The target is a phospholipid-binding protein of the PBP family, from Pseudomonadota: MSQHGFTLTSPDIVAGASIDARFEFDDFGCGGENRSPVLRWSGAPEGTKSFAVTCYDPDAPTGSGFWHWYVIDLPPGTAELAADAGARGGANLPQGARHIRNDYGQYAWGGMCPPPGDKPHRYVFTVHALSVPRIDVPDDAPAALAGFNVNAHTLTKASFTATYGR

The starting design is a 63-residue minibinder: RNADLEFLSRLYTMQVKEAVREGNRSAAEEALRKYRYYQERHPEYLSEEKFQELLELSRRRFQ

The predicted pose of the binder on its target:
């Protein structure tokens, strides 16, 4: 749950519930649409100069989880990412915002595709309110470097978790 | 588990291909190292033949 007053929700995903199969990746043996869900947030603290948004699976069998989506440099007036905002190459992101590459290796949203038969994986969606207008990392920074810098400038964050298994 | 190893095989294969597409040598080399790590331990799921194919793809891009 977020700190007091800063909240993240989705009209497409109920916190604590199973995510609809249509949000699966569209390759990898998965047959979803690979379009990012709508995310909405409100209550950003005074001093917010940008946002970051992520989707992270801590249960992936990589030893380091799996970053499905990582967006930085969202302008401070942003309160929503619309359906399919995570299209490749940042085509549907607000001007100035950019993707850090996800763990599929793409600069995009990459939908769920957990191994069949696993216990449902958790998918943690997070928005960070940041004290700087831009995160100072190279365009090809890995998620770990982006995360270090995002966390260093986070004023507050809000998250919800949903699950998916197949 | 078998499903986990198949997932990792597909994942690192995709990561090599995406890094090559983007011209990112460092990312391609990292994905190849990850593939090799699991290939050496689980050759029935991550084959030497596939590894060499991915390695050649990377070499052709970054020569």
């Amino acid at each position: 749950m977020s700190q007091h007053g800063f909240t993240l929700t989705s009209p497409d995903i109920v916190a604590g519930a199973s995510i609809d199969a249509r949000f699966e990746f569209d390759d990898f043996g998965c047959g979803g649409e690979n379009r990012s869900p709508v995310l909405r947030w409100s209550g950003a603290p005074e001093g917010t100069k940008s946002f970051a948004v992520t989707c992270y699976d801590p249960d992936a069998p990589t030893g380091s989880g799996f970053w499905h989506w990582y967006v930085i440099d969202l302008p401070p007036g942003t309160a929503e990412l619309a359906a399919d905002a995570g299209a490749r190459g940042g085509a549907n992101l607000p001007q100035g915002a950019r993707h850090i590459r996800n763990d599929y290796g793409q600069y995009a949203w990459g939908g769920m595709c957990p191994p069949p038969g696993d216990k449902p994986h958790r998918y943690v969606f997070t928005v960070h309110a940041l004290s700087v207008p831009r995160i100072d990392v190279p365009d090809d920074a890995p998620a770990a470097l982006a995360g270090f810098n995002v966390n260093a400038h986070t004023l507050t964050k809000a998250s919800f978790t949903a699950t998916y298994g197949r | 588990r078998n499903a986990d190893l198949e997932f990792l095989s597909r994942l690192y294969t995709m990561q090599v291909k995406e890094a090559v597409r983007e011209g990112n040598r460092s990312a391609a080399e990292e994905a190849l190292r990850k593939y090799r790590y699991y290939q050496e331990r689980h050759p029935e799921y991550l084959s030497e033949e596939k590894f060499q194919e991915l390695l050649e793809l990377s070499r052709r891009r970054f020569q």

The binder's first helix lies across a site made mostly of loops. The target offers aromatic rings (F25, F28, Y104, Y107 and, on a strand, F66), prolines (P61 and P115) and charged groups (R88, D103 and D118).

All structures and binding outcomes here are computed predictions, not measurements. Each variant is compared with the reference, the best design so far, beginning with the starting sequence.

## Variant 1: E18S

Binder E18 forms a salt bridge with target R88, lies against G105 and Q106, and hydrogen-bonds to Q106. What happens with a serine here?

Prediction: The variant ranks lower. It cannot be placed reliably on the target, so its contacts are unknown, but serine is probably too short to reach glutamate's partners.

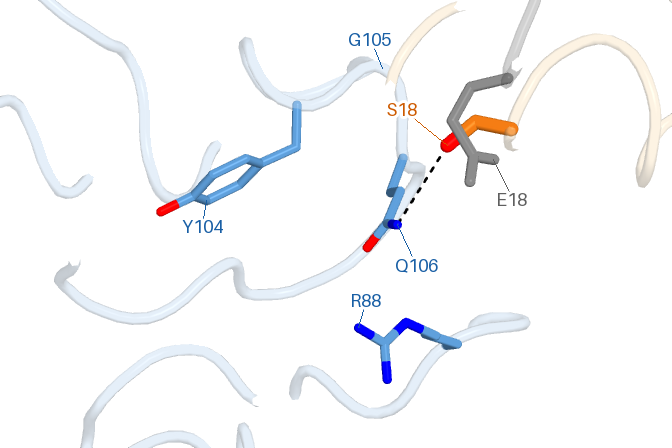
E18S, with the old side chain in gray, the new one in orange, and target R88, G105 and Q106 in blue. Only one of the repeated predictions is pictured each time, with dashes for its possible hydrogen bonds; some don't hold up in repeat predictions, and the text doesn't count them.

## Variant 2: E22N

Binder E22 rests against target Y107. How does the shorter, neutral asparagine compare?

Prediction: Computed binding goes up sharply, and this variant becomes the reference. N22 keeps the Y107 contact, while binder L11 gains one with target Y104. A neutral amide may suit the ring better than a charge does, though the contacts hardly explain so large a gain.

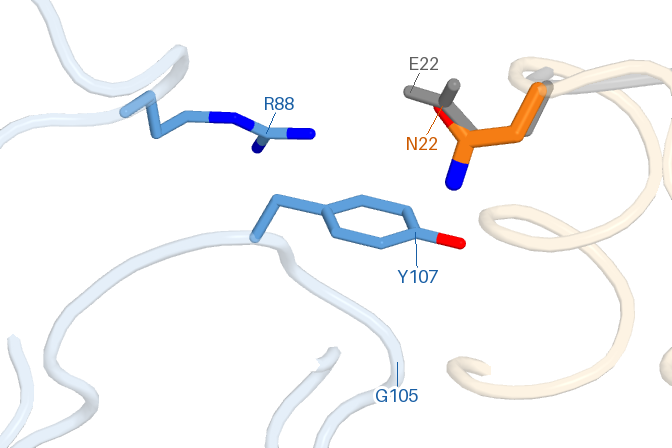
E22N beside target R88, G105 and Y107.

## Variant 3: D4R

Binder D4 touches target P61 and sits near D118, another negative charge. What does reversing the binder's charge do?

Prediction: Predicted binding is reduced. R4 keeps P61 and forms a salt bridge with D118, but binder L8 loses target T62. In this setting, the new charge pair may not repay the disturbed packing.

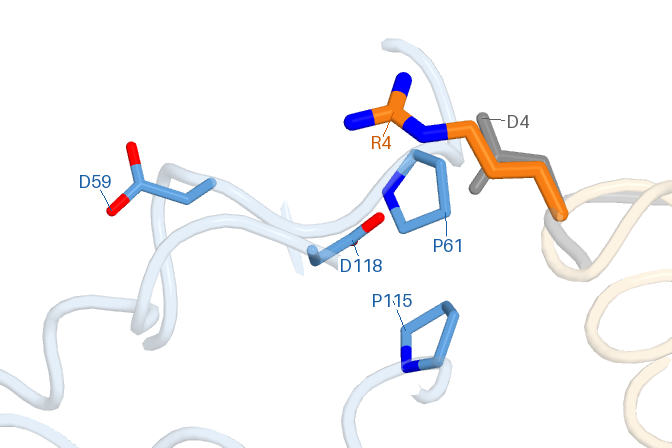
D4R with target D59, P61, P115 and D118.

## Variant 4: Q15K

Binder Q15 hydrogen-bonds to the backbone of target D103. How does lysine fare beside this acidic residue?

Prediction: It is predicted to bind worse. K15 keeps the hydrogen bond and adds a salt bridge with D103, while binder L11 loses target Y104. That loss, or the cost of stripping water from a charge, may outweigh the bridge.

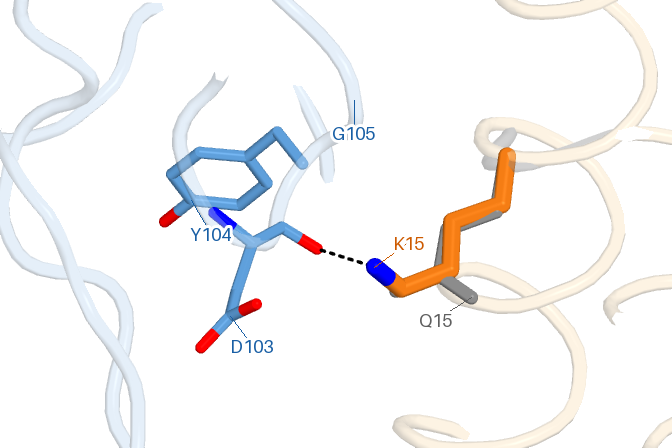
Q15K near target D103, Y104 and G105.

## Variant 5: A27G

Binder A27, in the second helix, only grazes target R101. Does removing its methyl group matter?

Prediction: Computed binding goes down. G27 has no consistent contact with the target. With so little contact to lose, the likelier cause is glycine's tendency to loosen a helix.

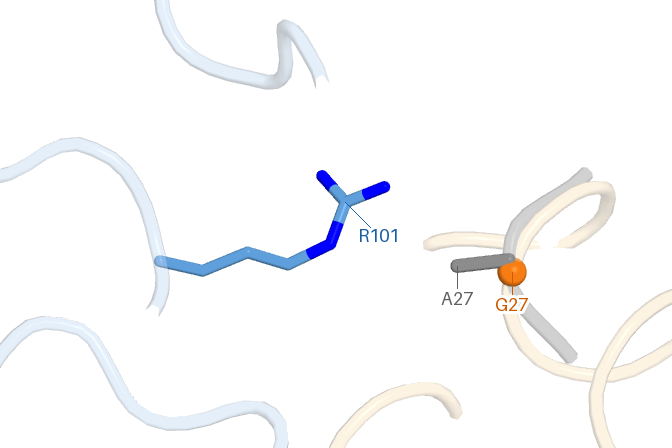
A27G beside target R101.

## Variant 6: R10Y

Binder R10 lies against target F28 and hydrogen-bonds to its backbone. What follows if tyrosine takes its place?

Prediction: The variant ranks far lower. Y10 still meets F28, but the hydrogen bond is gone, which suggests that arginine's flexible reach to the backbone matters.

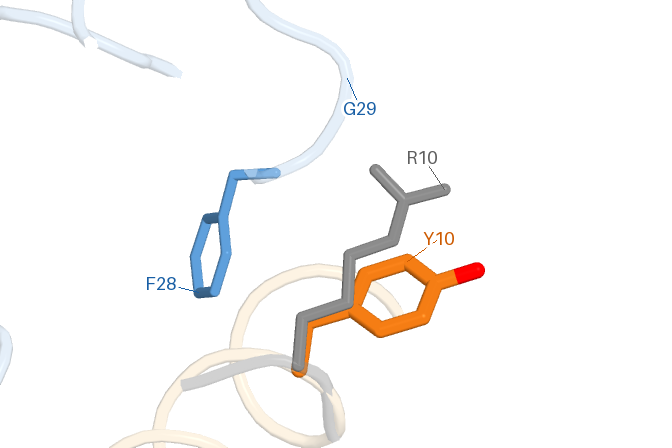
R10Y with target F28 and G29.

## Variant 7: F7R

Binder F7 nestles among target F28, P61, F66 and P115. How does arginine do in these surroundings?

Prediction: Predicted binding is greatly reduced. No dependable arrangement of the complex emerges. A charged group is presumably costly to bury among these nonpolar rings.

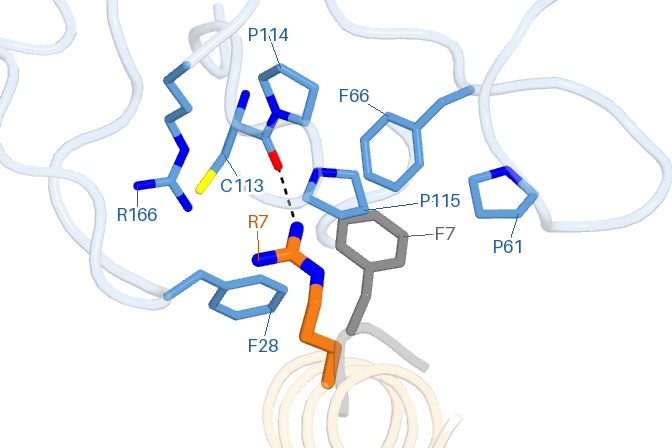
F7R among target F28, P61, F66 and P115.

## Variant 8: F7W

Consider binder F7 again, with its contacts to target F28, P61, F66 and P115. What does the larger tryptophan do?

Prediction: It ranks higher, and the reference is now F7W/E22N. W7 keeps those partners, adds target T62 and hydrogen-bonds to the backbone of C113. Binder L8 loses target T62 and binder L11 loses target Y104, but the broader ring and its NH donor appear to more than compensate.

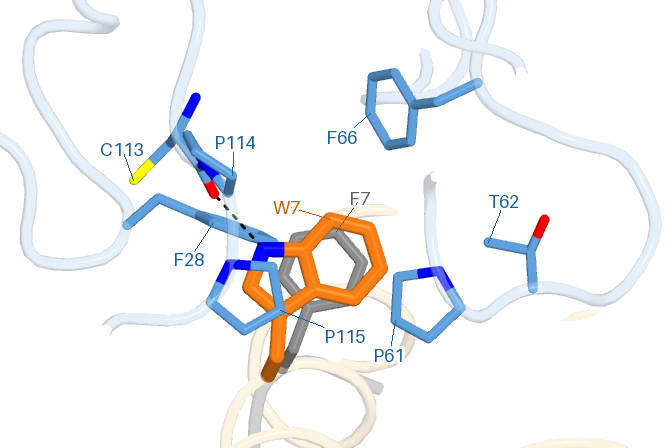
F7W among target F28, P61, T62, F66, C113 and P115.

## Variant 9: E18T

Binder E18 engages target R88, G105 and Q106. What is the effect of threonine?

Prediction: Computed binding goes down steeply. T18 touches only G105. Binder M14 also loses target F28, and binder N22 loses a hydrogen bond it makes to the target's G105 backbone in the reference. Binder R21 is no longer near the like charge of target R88, but that relief seems small beside the lost salt bridge and hydrogen bonds.

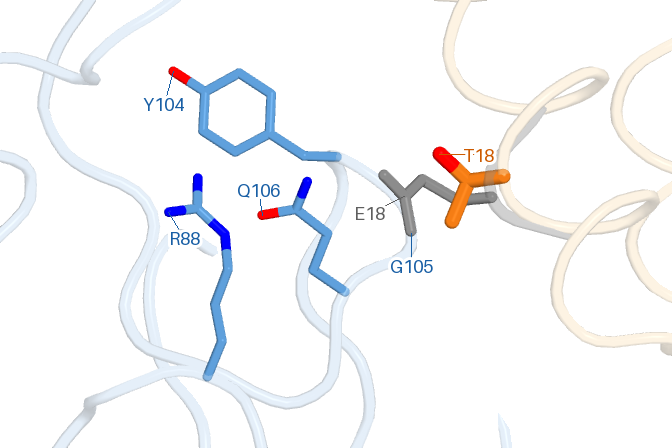
E18T with target R88, G105 and Q106.

## Variant 10: W7V

Binder W7 contacts target F28, P61, T62, F66 and P115 and hydrogen-bonds to C113. How does a compact nonpolar valine compare?

Prediction: It is predicted to bind far worse. The binder's placement becomes uncertain, plausibly because valine leaves much of the pocket empty.

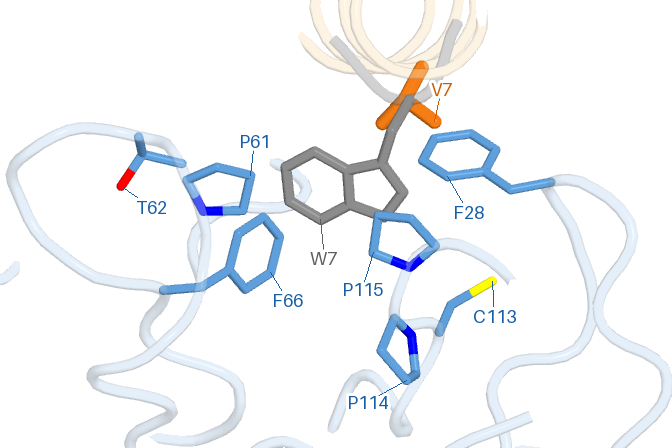
W7V among target F28, P61, F66, C113 and P115.

## Variant 11: D4I

Binder D4 still touches target P61, close to the negative D118. What if isoleucine removes the charge?

Prediction: The variant ranks lower. I4 contacts target P61 and P115, but binder R1 loses a salt bridge with target D118. The extra packing may not make up for leaving that acid without its partner.

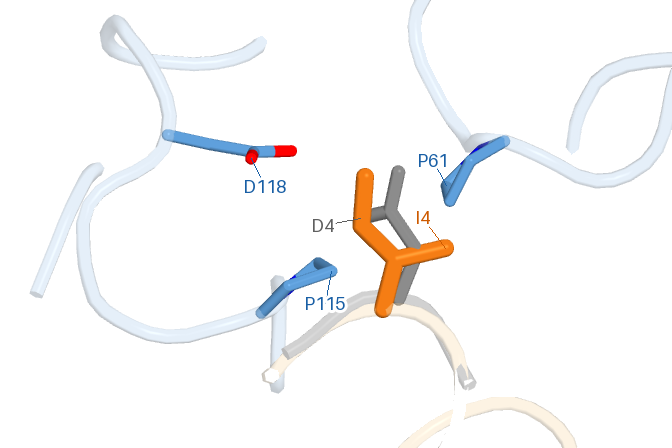
D4I beside target P61, P115 and D118.

## Variant 12: D4R

With W7 in the binder, what happens when its D4, next to target P61 and D118, becomes arginine?

Prediction: Predicted binding is improved, making D4R/F7W/E22N the reference. R4 lies against target P61 and P115 and takes over the D118 salt bridge from binder R1.

The same change ranks lower in variant 3, and only F7W separates the two backgrounds. Perhaps arginine costs less now because the contact between binder L8 and target T62 is already gone. The value of a change can depend on its neighbors.

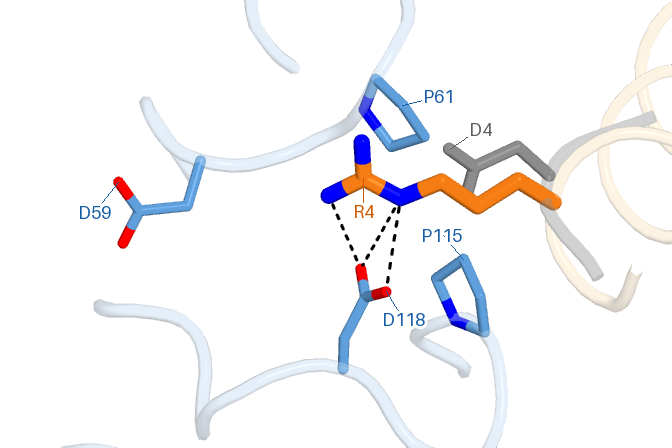
D4R near target D59, P61, P115 and D118.

## Variant 13: M14F

Binder M14 sits among the rings of target F25, F28 and Y104. How does another aromatic ring fare there?

Prediction: Computed binding goes down. F14 keeps those contacts and adds target D27, but binder N22 loses target Y107. The rigid ring may nudge the helix where flexible methionine adapts.

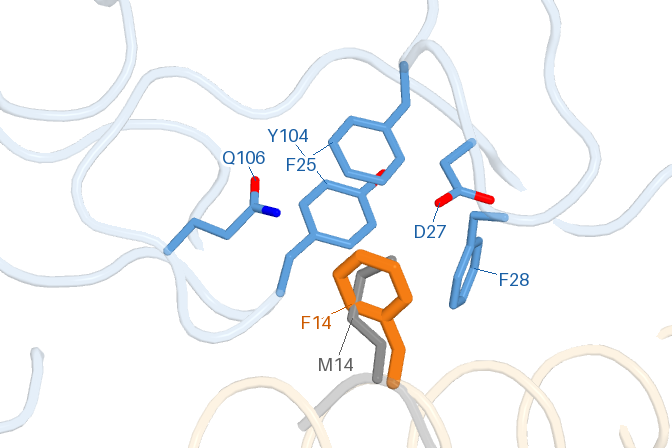
M14F with target F25, D27, F28 and Y104.

## Variant 14: W7V

Binder W7 spans target F28, P61, T62, F66 and P115 and reaches the C113 backbone. What does valine do now that the binder carries R4?

Prediction: Again the variant ranks far lower. V7 retains only P115, supporting the idea that this pocket needs bulk as well as nonpolar character.

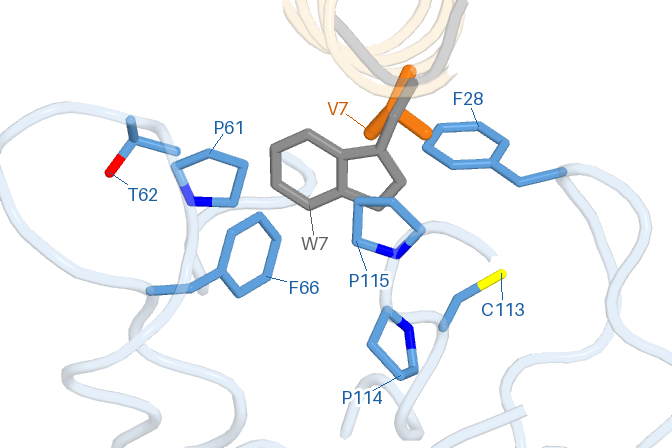
W7V with target F28, P61, T62, F66 and P115.

## Variant 15: L11S

Binder L11 leans on target F28 and F66. What comes of a small polar serine?

Prediction: Predicted binding is strongly reduced. S11 keeps F28 but loses F66, although binder L8 regains target T62. Serine probably leaves a gap and puts a hydroxyl in nonpolar surroundings.

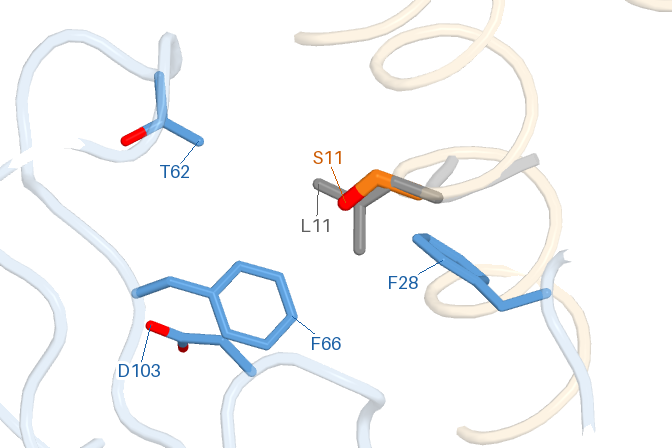
L11S near target F28, T62 and F66.

## Variant 16: E18D

Binder E18 pairs with target R88 and contacts G105 and Q106. How does aspartate, with the same charge on a shorter chain, compare?

Prediction: It is predicted to bind much worse. D18 touches Q106 with neither the salt bridge nor the hydrogen bond, and binder R21 is no longer near target R88. The charge apparently helps only if it can reach its partners.

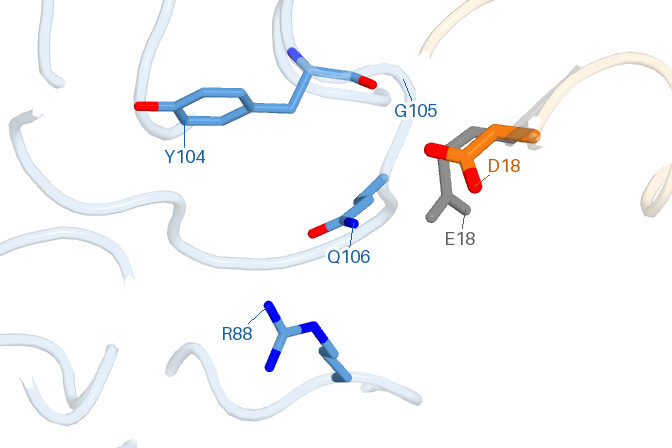
E18D beside target R88, G105 and Q106.

## Variant 17: Q15I

Binder Q15 donates a hydrogen bond to the backbone of target D103. What happens with a nonpolar isoleucine?

Prediction: The variant ranks much lower. I15 merely brushes target D103 and Y104. Its side chain cannot form the hydrogen bond, which may explain a larger penalty than that of lysine, which keeps it.

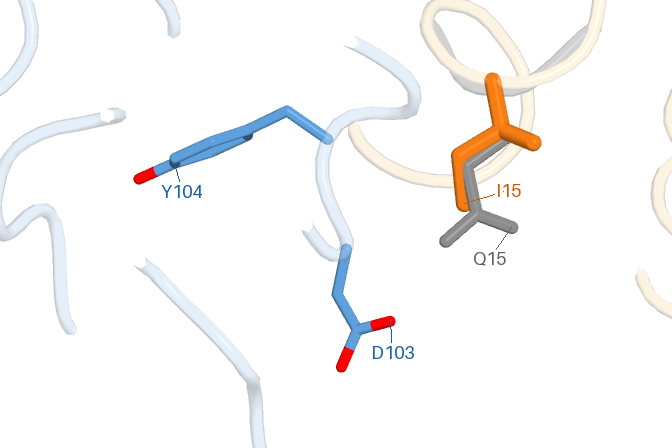
Q15I with target D103 and Y104.

## Variant 18: L11M

Binder L11 contacts target F28 and F66. How does the longer, unbranched methionine fare?

Prediction: Computed binding goes down. M11 keeps both partners and adds target T62, so the contacts do not explain the result. Leucine's branched shape may simply fit better.

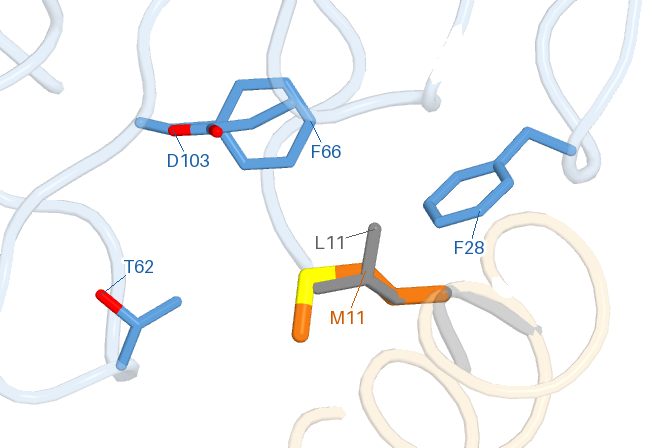
L11M beside target F28, T62 and F66.

## Variant 19: N24W

Binder N24, in a loop, makes only glancing contact with target R101 and D140. What does tryptophan do at this edge?

Prediction: Predicted binding is reduced. W24 settles against target Y107 and D140, while binder N22 loses both its Y107 contact and its hydrogen bond to the target's G105 backbone. The large ring seems to displace a more useful neighbor.

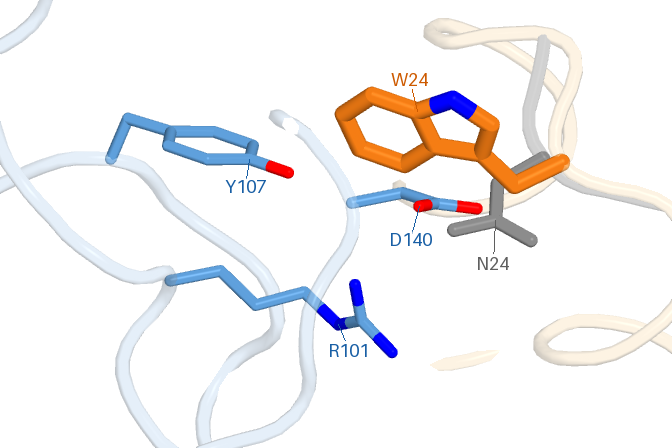
N24W near target R101, Y107 and D140.

## What the target asks of a binder

The best design overall is variant 12, D4R/F7W/E22N, which ranks far higher than the start and has a confidently modeled interface.

Its sequence is: RNARLEWLSRLYTMQVKEAVRNGNRSAAEEALRKYRYYQERHPEYLSEEKFQELLELSRRRFQ

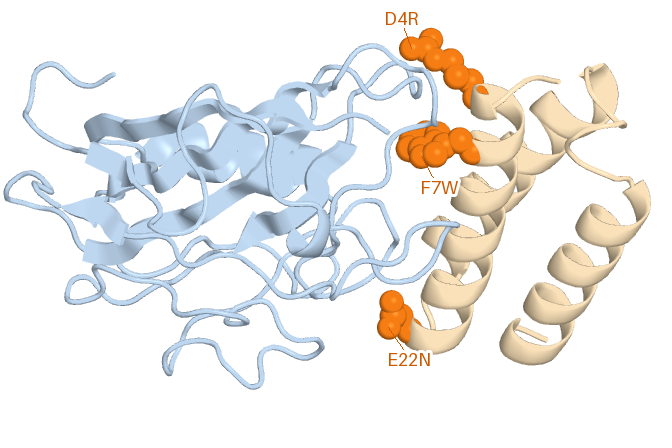
The whole final complex, with the target in pale blue, the binder in pale orange and the side chains changed by D4R/F7W/E22N as orange spheres.

The predictions favor an interface carried by the binder's first helix, with a nonpolar center. Position 7 does best with tryptophan, which fills the pocket around target F28, P61, F66 and P115 and hydrogen-bonds to the C113 backbone. Beside it, leucine at 11 and methionine at 14 are preferred against the target's aromatic rings.

Around that center, they favor polar side chains of suitable reach. Binder R10, Q15 and N22 hydrogen-bond to the target backbone at F28, D103 and G105, respectively, and N22 also rests against target Y107. Position 18 calls for glutamate to reach target R88 and Q106. Arginine at 4 pairs with target D118 and is favored alongside binder W7, though not alongside F7.

The predictions disfavor small or charged residues in the nonpolar center, shorter side chains at 18, loss of the hydrogen bonds at 10 and 15, bulky rings at 14 and 24, and glycine at 27. An added contact or salt bridge does not by itself improve predicted binding, especially when a neighboring residue loses one.